The starting design was a nanobody (VHH) set against the lactose/cellobiose-specific IIB subunit of a phosphotransferase system from Erysipelotrichaceae.

Target sequence: MKALIICQFAITSKNMITKVIQYAREHGNDISVECASVSEIAELPFENYQAVLLAPQVRNYLKNVTEKCAPLHIPVNSIDVVAYGLQDPEKVLNQIKKMLNHPL

Starting nanobody: QVQLQESGGGLVQAGGSLRLSCAASGRINSNYLMGWFRQAPGTEREFVAAIWGLDDSTYYADSVKGRFTISIDKAKNTVYLQMNSLKPEDTAVYYCAAFDLDPDKPLVKYWGQGTQVTVSS

Computed backbone of the complex, before any changes:
Amino acid sequence: MKALIICQFAITSKNMITKVIQYAREHGNDISVECASVSEIAELPFENYQAVLLAPQVRNYLKNVTEKCAPLHIPVNSIDVVAYGLQDPEKVLNQIKKMLNHPL
Amino acid sequence: QVQLQESGGGLVQAGGSLRLSCAASGRINSNYLMGWFRQAPGTEREFVAAIWGLDDSTYYADSVKGRFTISIDKAKNTVYLQMNSLKPEDTAVYYCAAFDLDPDKPLVKYWGQGTQVTVSS
Repeated sequence: MKALIICQFAITSKNMITKVIQYAREHGNDISVECASVSEIAELPFENYQAVLLAPQVRNYLKNVTEKCAPLHIPVNSIDVVAYGLQDPEKVLNQIKKMLNHPL
Repeated sequence: QVQLQESGGGLVQAGGSLRLSCAASGRINSNYLMGWFRQAPGTEREFVAAIWGLDDSTYYADSVKGRFTISIDKAKNTVYLQMNSLKPEDTAVYYCAAFDLDPDKPLVKYWGQGTQVTVSS
């Protein structure tokens, strides 16, 4: 299954994504995570993903992304800001898993 | 650089209240997540509460919801933790934290030195 994280063009989000990917690989999960910029939202192939998350700094785009994903029945949420601030890949992956278990 | 100094810790009876303060020296802006973590001996540091300067949203650990309240005085660069209905399980060193979430920079974490809270039965 594939999750998409949308971020502003930012080093911090790349580091978080790398940690989540490595953590999922080490624990045998079937979840891949990809990153995109908010500047790409209009052209993103949302249909390729089963969950979409926004980095906390760009959560003002939550309504826009939710409107694009709702017809596709793809859940959208912002990453928990505490988990993001701690750069805790387990907590981020657990949030993704919860979203995947409660699809729209 | 940001320096954080906690105050307000001490000894209190179970059921009592304490208010912790965290004064920040240096520039704090809307990109900062400010909060409190705690650590009891032999345990990992655990999240307690946070407030995000961007929109003043607040976050609490399940173990403290309804008992603890985080707030910020932005003019004083000071974050408060009001702790009510204290339990012996709340005994820990409480650390103030400030995480700079500026998306254009690597994340930086600042920690205070800690203040002891002891809740006796």

Residues are numbered sequentially along each chain, not by an antibody scheme. All structures and binding effects were computed rather than measured.

The nanobody covered the target's helical Val81, Val82, Gly85 and Leu86 with Leu33 from CDR1, Phe37 and Phe47 from the framework, and Phe99 from CDR3. In CDR2, Asp55 formed a salt bridge with target Arg59, while Ser57 and Tyr59 hydrogen-bonded to it. The rest of CDR3 stretched across target Gln8, Ile11, Thr12, Gln57 and Gln87. Each step below was compared with the parent sequence, meaning the best design up to that point.

## Step 1: Phe99Ile

The model suggested that Phe99Ile, in CDR3, lowered affinity. The phenyl ring had rested on target Gly85 and Leu86, whereas the shorter isoleucine reached only Gly85. Contacts shifted along the loop too: binder Pro103 moved from target Gln8 and Gln57 to Thr12, and binder Lys105 lost its backbone hydrogen bond to Thr12. The replacement was dropped.

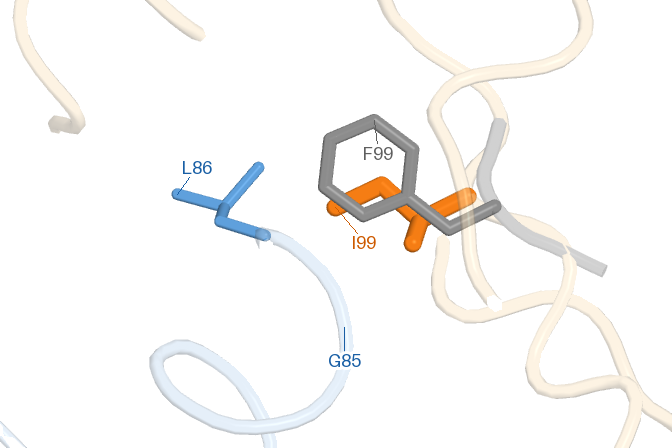
Phe99Ile beside target Gly85 and Leu86, with the old side chain gray, the new one orange and target residues blue. The close-ups each come from a single predicted structure, whose polar contacts are dashed; the text counts only contacts that most of the models share.

## Step 2: Lys109Ile

Lys109Ile, late in CDR3, was computed to be negative for binding. Lysine had lain against target Leu86 and hydrogen-bonded to its backbone. Isoleucine, which has no side-chain donor, only grazed target Gly85, and other CDR3 contacts with target Ile11, Thr12 and Gln57 disappeared. The position appeared to need reach and a polar tip, and lysine stayed.

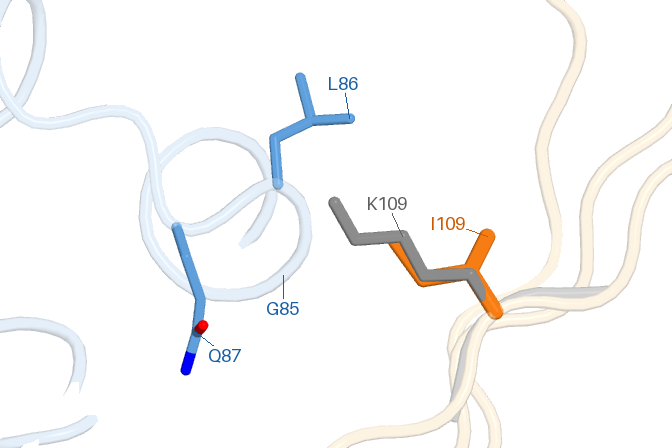
Lys109Ile with target Gly85, Leu86 and Gln87.

## Step 3: Trp52Tyr

With Trp52Tyr in CDR2, predicted binding was enhanced. Tyrosine kept tryptophan's contacts with target Pro56, Arg59 and Val81 but gave up Gln57. Binder Leu54 now met that glutamine, and binder Leu101 gained target Tyr84. The smaller ring may have let its neighbors settle closer. This variant became the parent sequence.

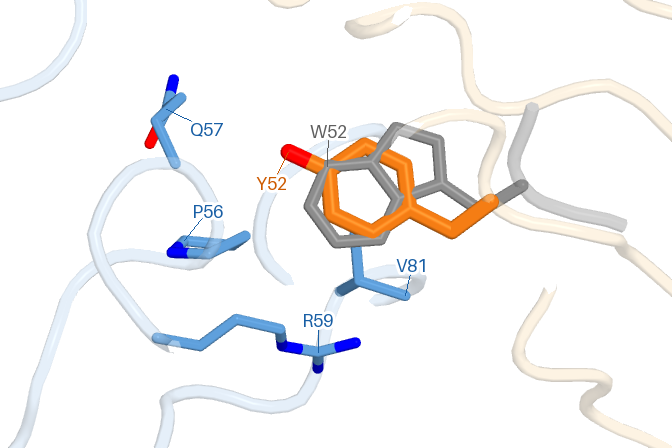
Trp52Tyr among target Pro56, Gln57, Arg59 and Val81.

## Step 4: Tyr52Glu, Leu54Tyr, Tyr59Val, Leu101Ile

Together, Tyr52Glu, Leu54Tyr, Tyr59Val and Leu101Ile left modelled affinity far lower, and the nanobody could not be placed reliably. In the parent sequence, both tyrosines had covered target Val81, while both leucines had met target Gln57. Removing the rings and putting a charge by a nonpolar patch was plausibly costly, but no single replacement could be blamed. None was kept.

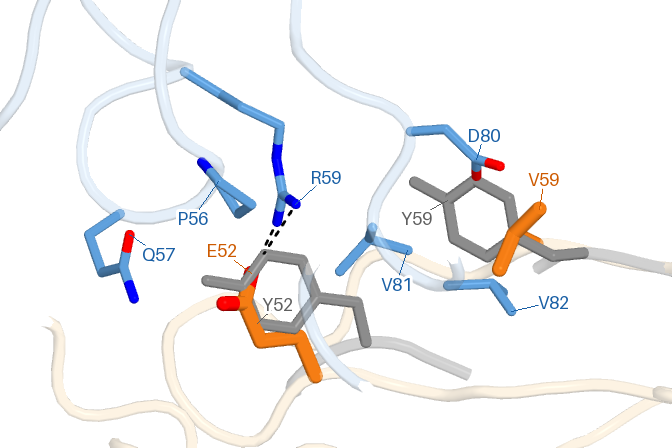
Tyr52Glu and Tyr59Val with target Pro56, Gln57, Arg59, Asp80, Val81 and Val82.

## Step 5: Asp55Asn, Asp102Tyr, Pro103Ile

The computed effect of Asp55Asn, Asp102Tyr and Pro103Ile was strongly negative, with no dependable binding arrangement. Asp55 had paired with target Arg59, Asp102 had brushed target Thr12, and Pro103 had sat against target Gln8 and Gln57. The set removed both negative charges and a proline that probably stiffened CDR3. Their effects could not be separated, and the parent sequence stood.

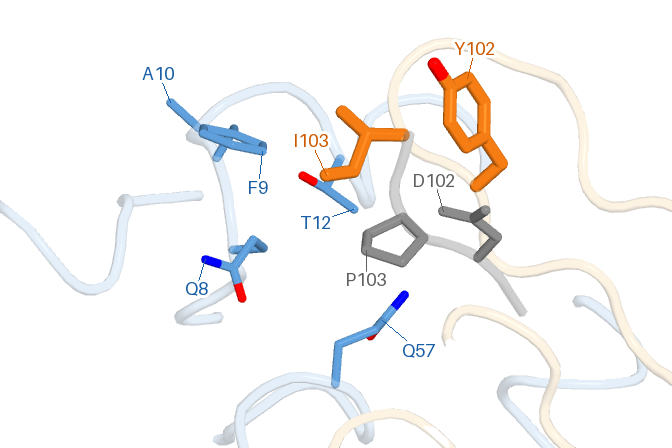
Pro103Ile and Asp102Tyr near target Gln8, Phe9, Ala10, Thr12 and Gln57.

## Step 6: Tyr52Ile, Asp55Gln, Leu101Thr, Lys109Leu

In the mutant carrying Tyr52Ile, Asp55Gln, Leu101Thr and Lys109Leu, predicted binding was greatly diminished, and its position on the target was uncertain. It gave up the ring on target Pro56 and Val81, the charge facing target Arg59, the leucine on target Tyr84 and the donor to target Leu86. The last loss echoed step 2, though any of them could have contributed. The set was discarded.

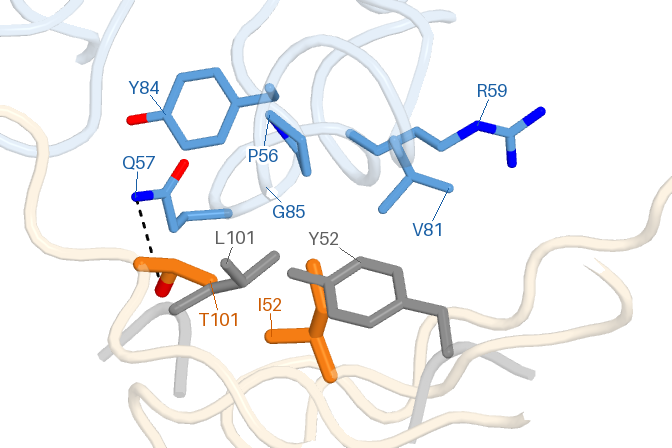
Leu101Thr and Tyr52Ile with target Pro56, Gln57, Arg59, Val81, Tyr84 and Gly85.

## Step 7: Lys109Gln

The model indicated that Lys109Gln raised affinity. Where lysine had packed against target Leu86 and bonded to its backbone, glutamine hydrogen-bonded to the backbones of both Gly85 and Leu86. Carbonyls at the end of a helix often lack partners, and an amide is well suited to supply them. That would also explain why isoleucine had fared poorly here. Gln109 entered the parent sequence.

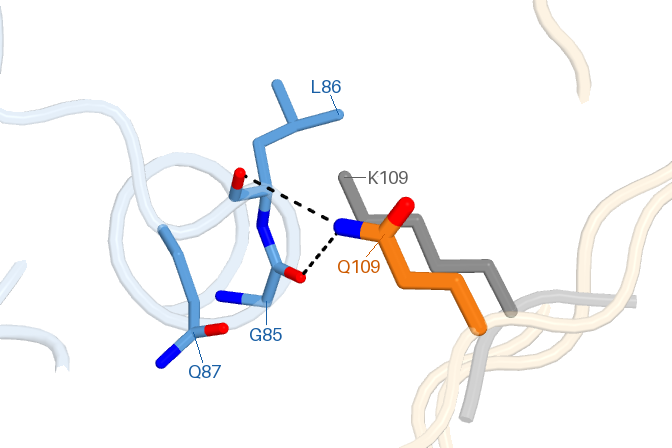
Lys109Gln with target Gly85, Leu86 and Gln87.

## Step 8: Leu54Pro

Against the new parent sequence, Leu54Pro in CDR2 was computed to be unfavorable. Leucine by then lay against target Gln57 and Arg59, while proline made no lasting contact. Its short ring probably could not span the gap, and may also have constrained the loop. Leucine was retained.

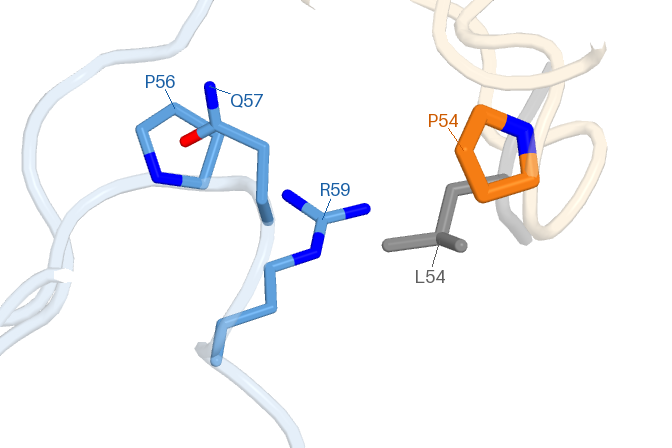
Leu54Pro near target Pro56, Gln57 and Arg59.

## Step 9: Leu54Val, Asp55Gln, Leu101His, Pro103Tyr

With Leu54Val, Asp55Gln, Leu101His and Pro103Tyr, predicted binding fell sharply, and the model found no convincing placement. Binder Leu54, Leu101 and Pro103 had all converged on target Gln57, with Pro103 also touching target Gln8, Phe9 and Thr12. Reshaping that cluster while removing the salt bridge to target Arg59 may have disturbed too much at once. Nothing was carried forward.

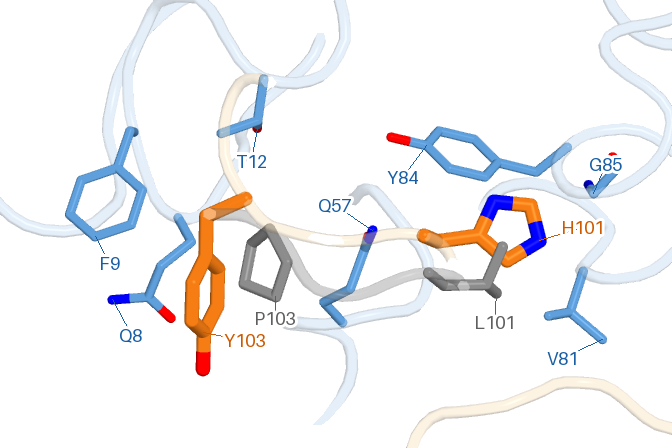
Leu101His and Pro103Tyr, overlaid on the earlier design's pose, with target Gln8, Phe9, Thr12, Gln57, Val81, Tyr84 and Gly85.

## Step 10: Phe99Ile

Phe99Ile, now alongside Tyr52 and Gln109, again left modelled affinity lower. Isoleucine kept the contact with target Gly85 and lost the one with Leu86. This time the other contacts held, which pointed to the missing Leu86 packing as a cost in this background. Phenylalanine stayed.

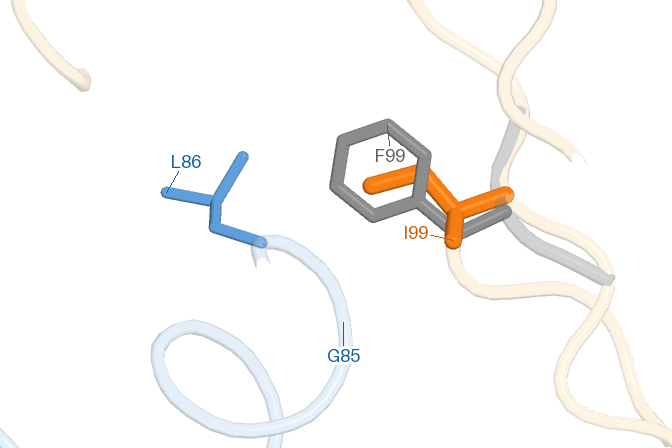
Phe99Ile beside target Gly85 and Leu86.

## Step 11: Leu54Trp

Leu54Trp was computed to be strongly negative for binding. Leucine's packing on target Gln57 and Arg59 gave way to glancing contacts with those residues and Asn60. The bulky indole apparently could not settle where leucine had. Taken with step 8, this suggested a preference for a flexible side chain of medium size, and the replacement was dropped.

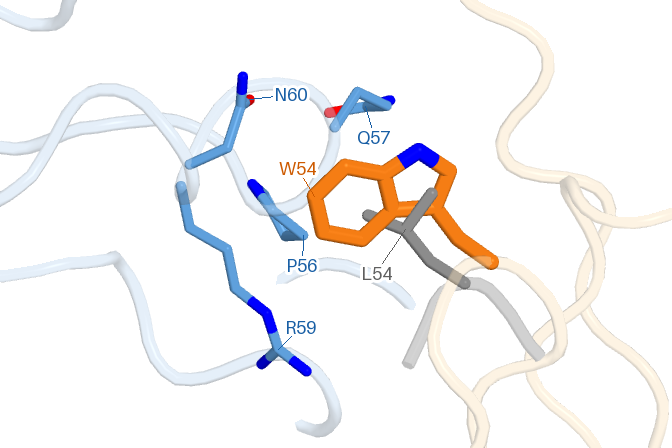
Leu54Trp near target Pro56, Gln57, Arg59 and Asn60.

## Step 12: Lys105Tyr

In the Lys105Tyr mutant, predicted binding was roughly preserved. This CDR3 lysine no longer had a consistent contact with the target, and tyrosine made none either, which fitted the flat result. The parent sequence was unchanged.

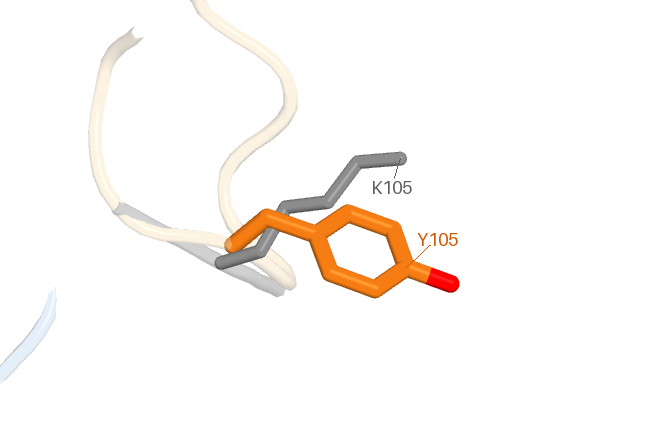
Lys105Tyr, with no target residue near enough to be drawn.

## Step 13: Asp104Arg, Lys105Tyr, Leu107Val

The model suggested that Asp104Arg, Lys105Tyr and Leu107Val, all in CDR3, together increased affinity. Arginine lay on target Phe9 as aspartate had, valine kept leucine's contacts with target Tyr84, Gly85 and Gln87, and tyrosine stayed clear of the target. Binder Pro103 gained a backbone hydrogen bond to target Thr12.

Arginine can stack well on an aromatic ring, and valine may have let the loop sit differently. Since Lys105Tyr alone had been neutral, these were the likelier contributors, though neither was isolated. All three joined the parent sequence.

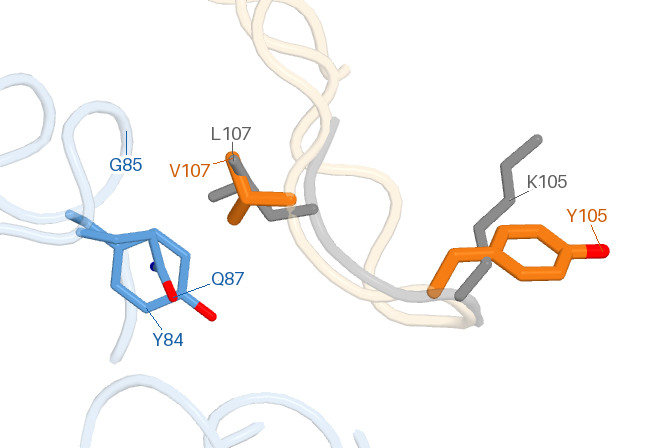
Leu107Val and Lys105Tyr with target Tyr84, Gly85 and Gln87.

## Step 14: Tyr52Phe, Tyr59Thr, Phe99Pro

The computed outcome of Tyr52Phe, Tyr59Thr and Phe99Pro was a large loss. Phe52 kept the same partners as tyrosine. Thr59 held on to target Val82 but lost Val81 and the hydrogen bond to target Arg59. Pro99 no longer reached target Leu86, and binder Val107 left target Gly85. Thinner coverage of the helix was a plausible cause, and the set was rejected.

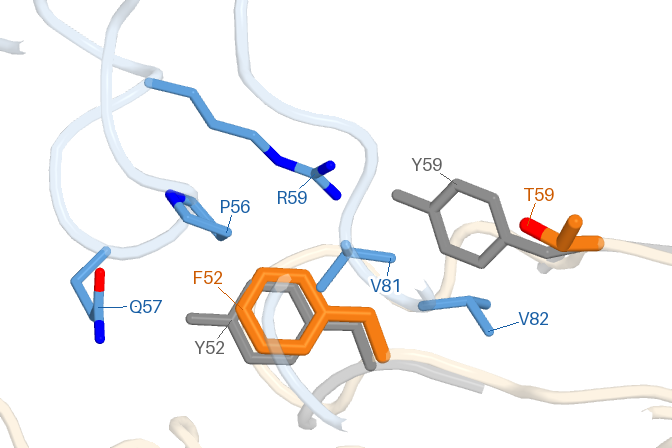
Tyr52Phe and Tyr59Thr with target Pro56, Gln57, Arg59, Val81 and Val82.

## Step 15: Phe99Ile

With Phe99Ile in the revised CDR3, predicted binding was about the same as before. Isoleucine once more touched target Gly85 without reaching Leu86. The cost of losing the ring thus seemed to depend on the surrounding loop, though the contacts did not show why. The replacement was not adopted at this step.

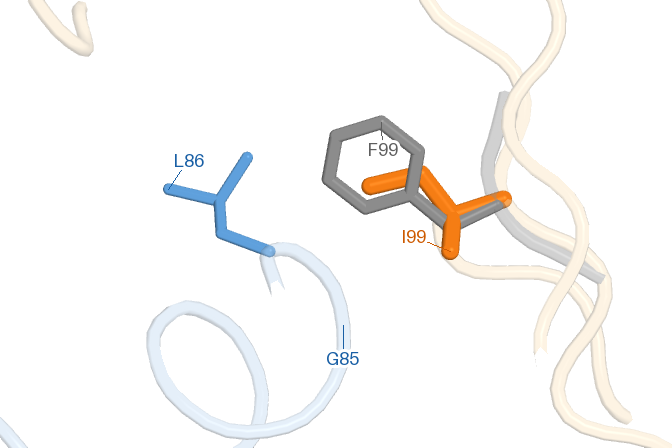
Phe99Ile with target Gly85 and Leu86.

## Step 16: Asn31Ser, Ser57Arg, Phe99Ile, Val108Lys

Asn31Ser, Ser57Arg, Phe99Ile and Val108Lys together left modelled affinity higher. In CDR1, Ser31 lost asparagine's faint contact with target Gln57. Ile99 touched only target Gly85, and binder position 108 had no stable contact before or after. Binder Arg57 packed against target Arg59 despite their like charges, replacing serine's hydrogen bond. That target arginine also lost its salt bridge to binder Asp55, its hydrogen bond to Tyr59 and its packing with Tyr52.

Arginines can stack on each other, but these contacts did not explain the gain. All four replacements were carried forward, with none individually credited.

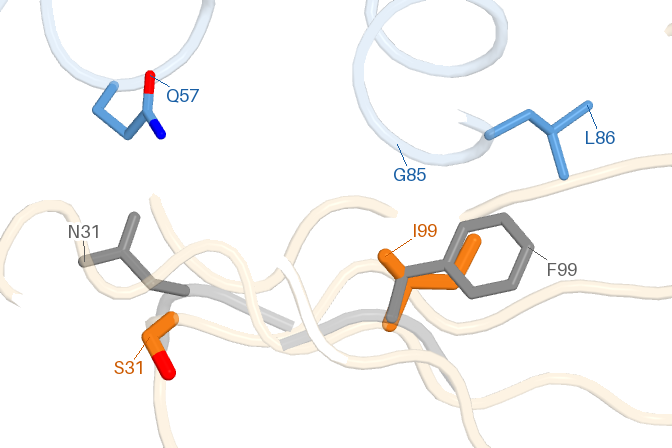
Phe99Ile and Asn31Ser with target Gln57, Gly85 and Leu86.

## Step 17: Asp55Phe, Arg57Asn, Ile99Ser

Asp55Phe, Arg57Asn and Ile99Ser were computed to be strongly unfavorable. Asp55 had only skimmed target Arg59, whereas phenylalanine packed on target Gln57, Arg59 and Asn60. Asn57 traded the like-charge contact with target Arg59 for a hydrogen bond, and Ser99 added one to the target's Gly85 backbone. Binder Gln109 gained packing on target Leu86, but Leu33 left target Val82 and Val107 left target Gly85. The new contacts may not have made up for looser packing on the helix. The set was dropped.

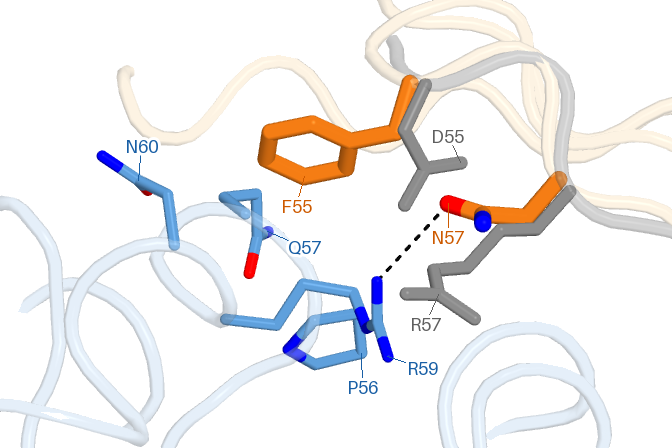
Asp55Phe and Arg57Asn near target Pro56, Gln57, Arg59 and Asn60.

## The resulting design

The best design overall came from step 16. It had a confidently modelled interface and was predicted to bind far better than the start. It carried Asn31Ser, Trp52Tyr, Ser57Arg, Phe99Ile, Asp104Arg, Lys105Tyr, Leu107Val, Val108Lys and Lys109Gln.

Final nanobody: QVQLQESGGGLVQAGGSLRLSCAASGRINSSYLMGWFRQAPGTEREFVAAIYGLDDRTYYADSVKGRFTISIDKAKNTVYLQMNSLKPEDTAVYYCAAIDLDPRYPVKQYWGQGTQVTVSS

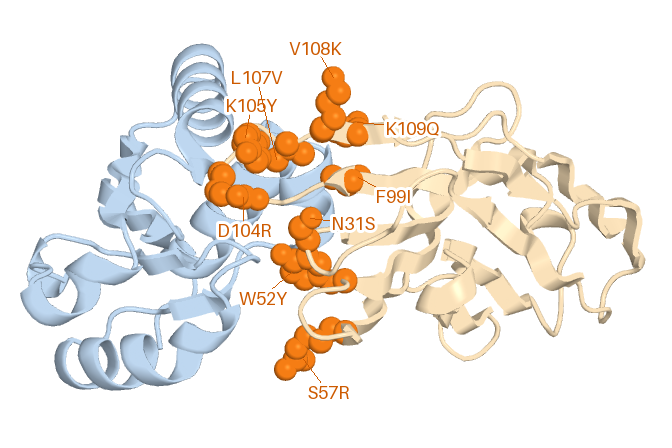
The whole final complex, with the target pale blue, the binder pale orange and side chains that differ from the start as orange spheres.

## What the predictions favored

The predictions favored nonpolar cover over target Val81, Val82 and Leu86, supplied by binder Leu33, Phe37, Phe47, Tyr52, Tyr59 and Trp111. The clearest individual preferences were tyrosine over tryptophan at binder position 52, leucine at 54 against target Gln57, and glutamine at 109 to bond with the backbone of target Gly85 and Leu86. In CDR3, Leu101 and Pro103 provided packing and backbone hydrogen bonds around target Gln57 and Thr12, while Arg104 on target Phe9 and Val107 on target Tyr84 were favored as part of a set. Position 99 accepted phenylalanine or, in the later loop, isoleucine, and position 105 took lysine or tyrosine.

The predictions argued against isoleucine at binder position 109 and proline or tryptophan at 54. Combinations that removed the ring at 52 or 59, replaced Leu101 or Pro103, or put proline or serine at 99 also fared badly. So did every set that replaced Asp55, although its salt bridge to target Arg59 was absent from the best design. Extra polar contacts were no guarantee of better predicted binding, and the favored designs all kept close packing on the target's helix from Val81 to Leu86.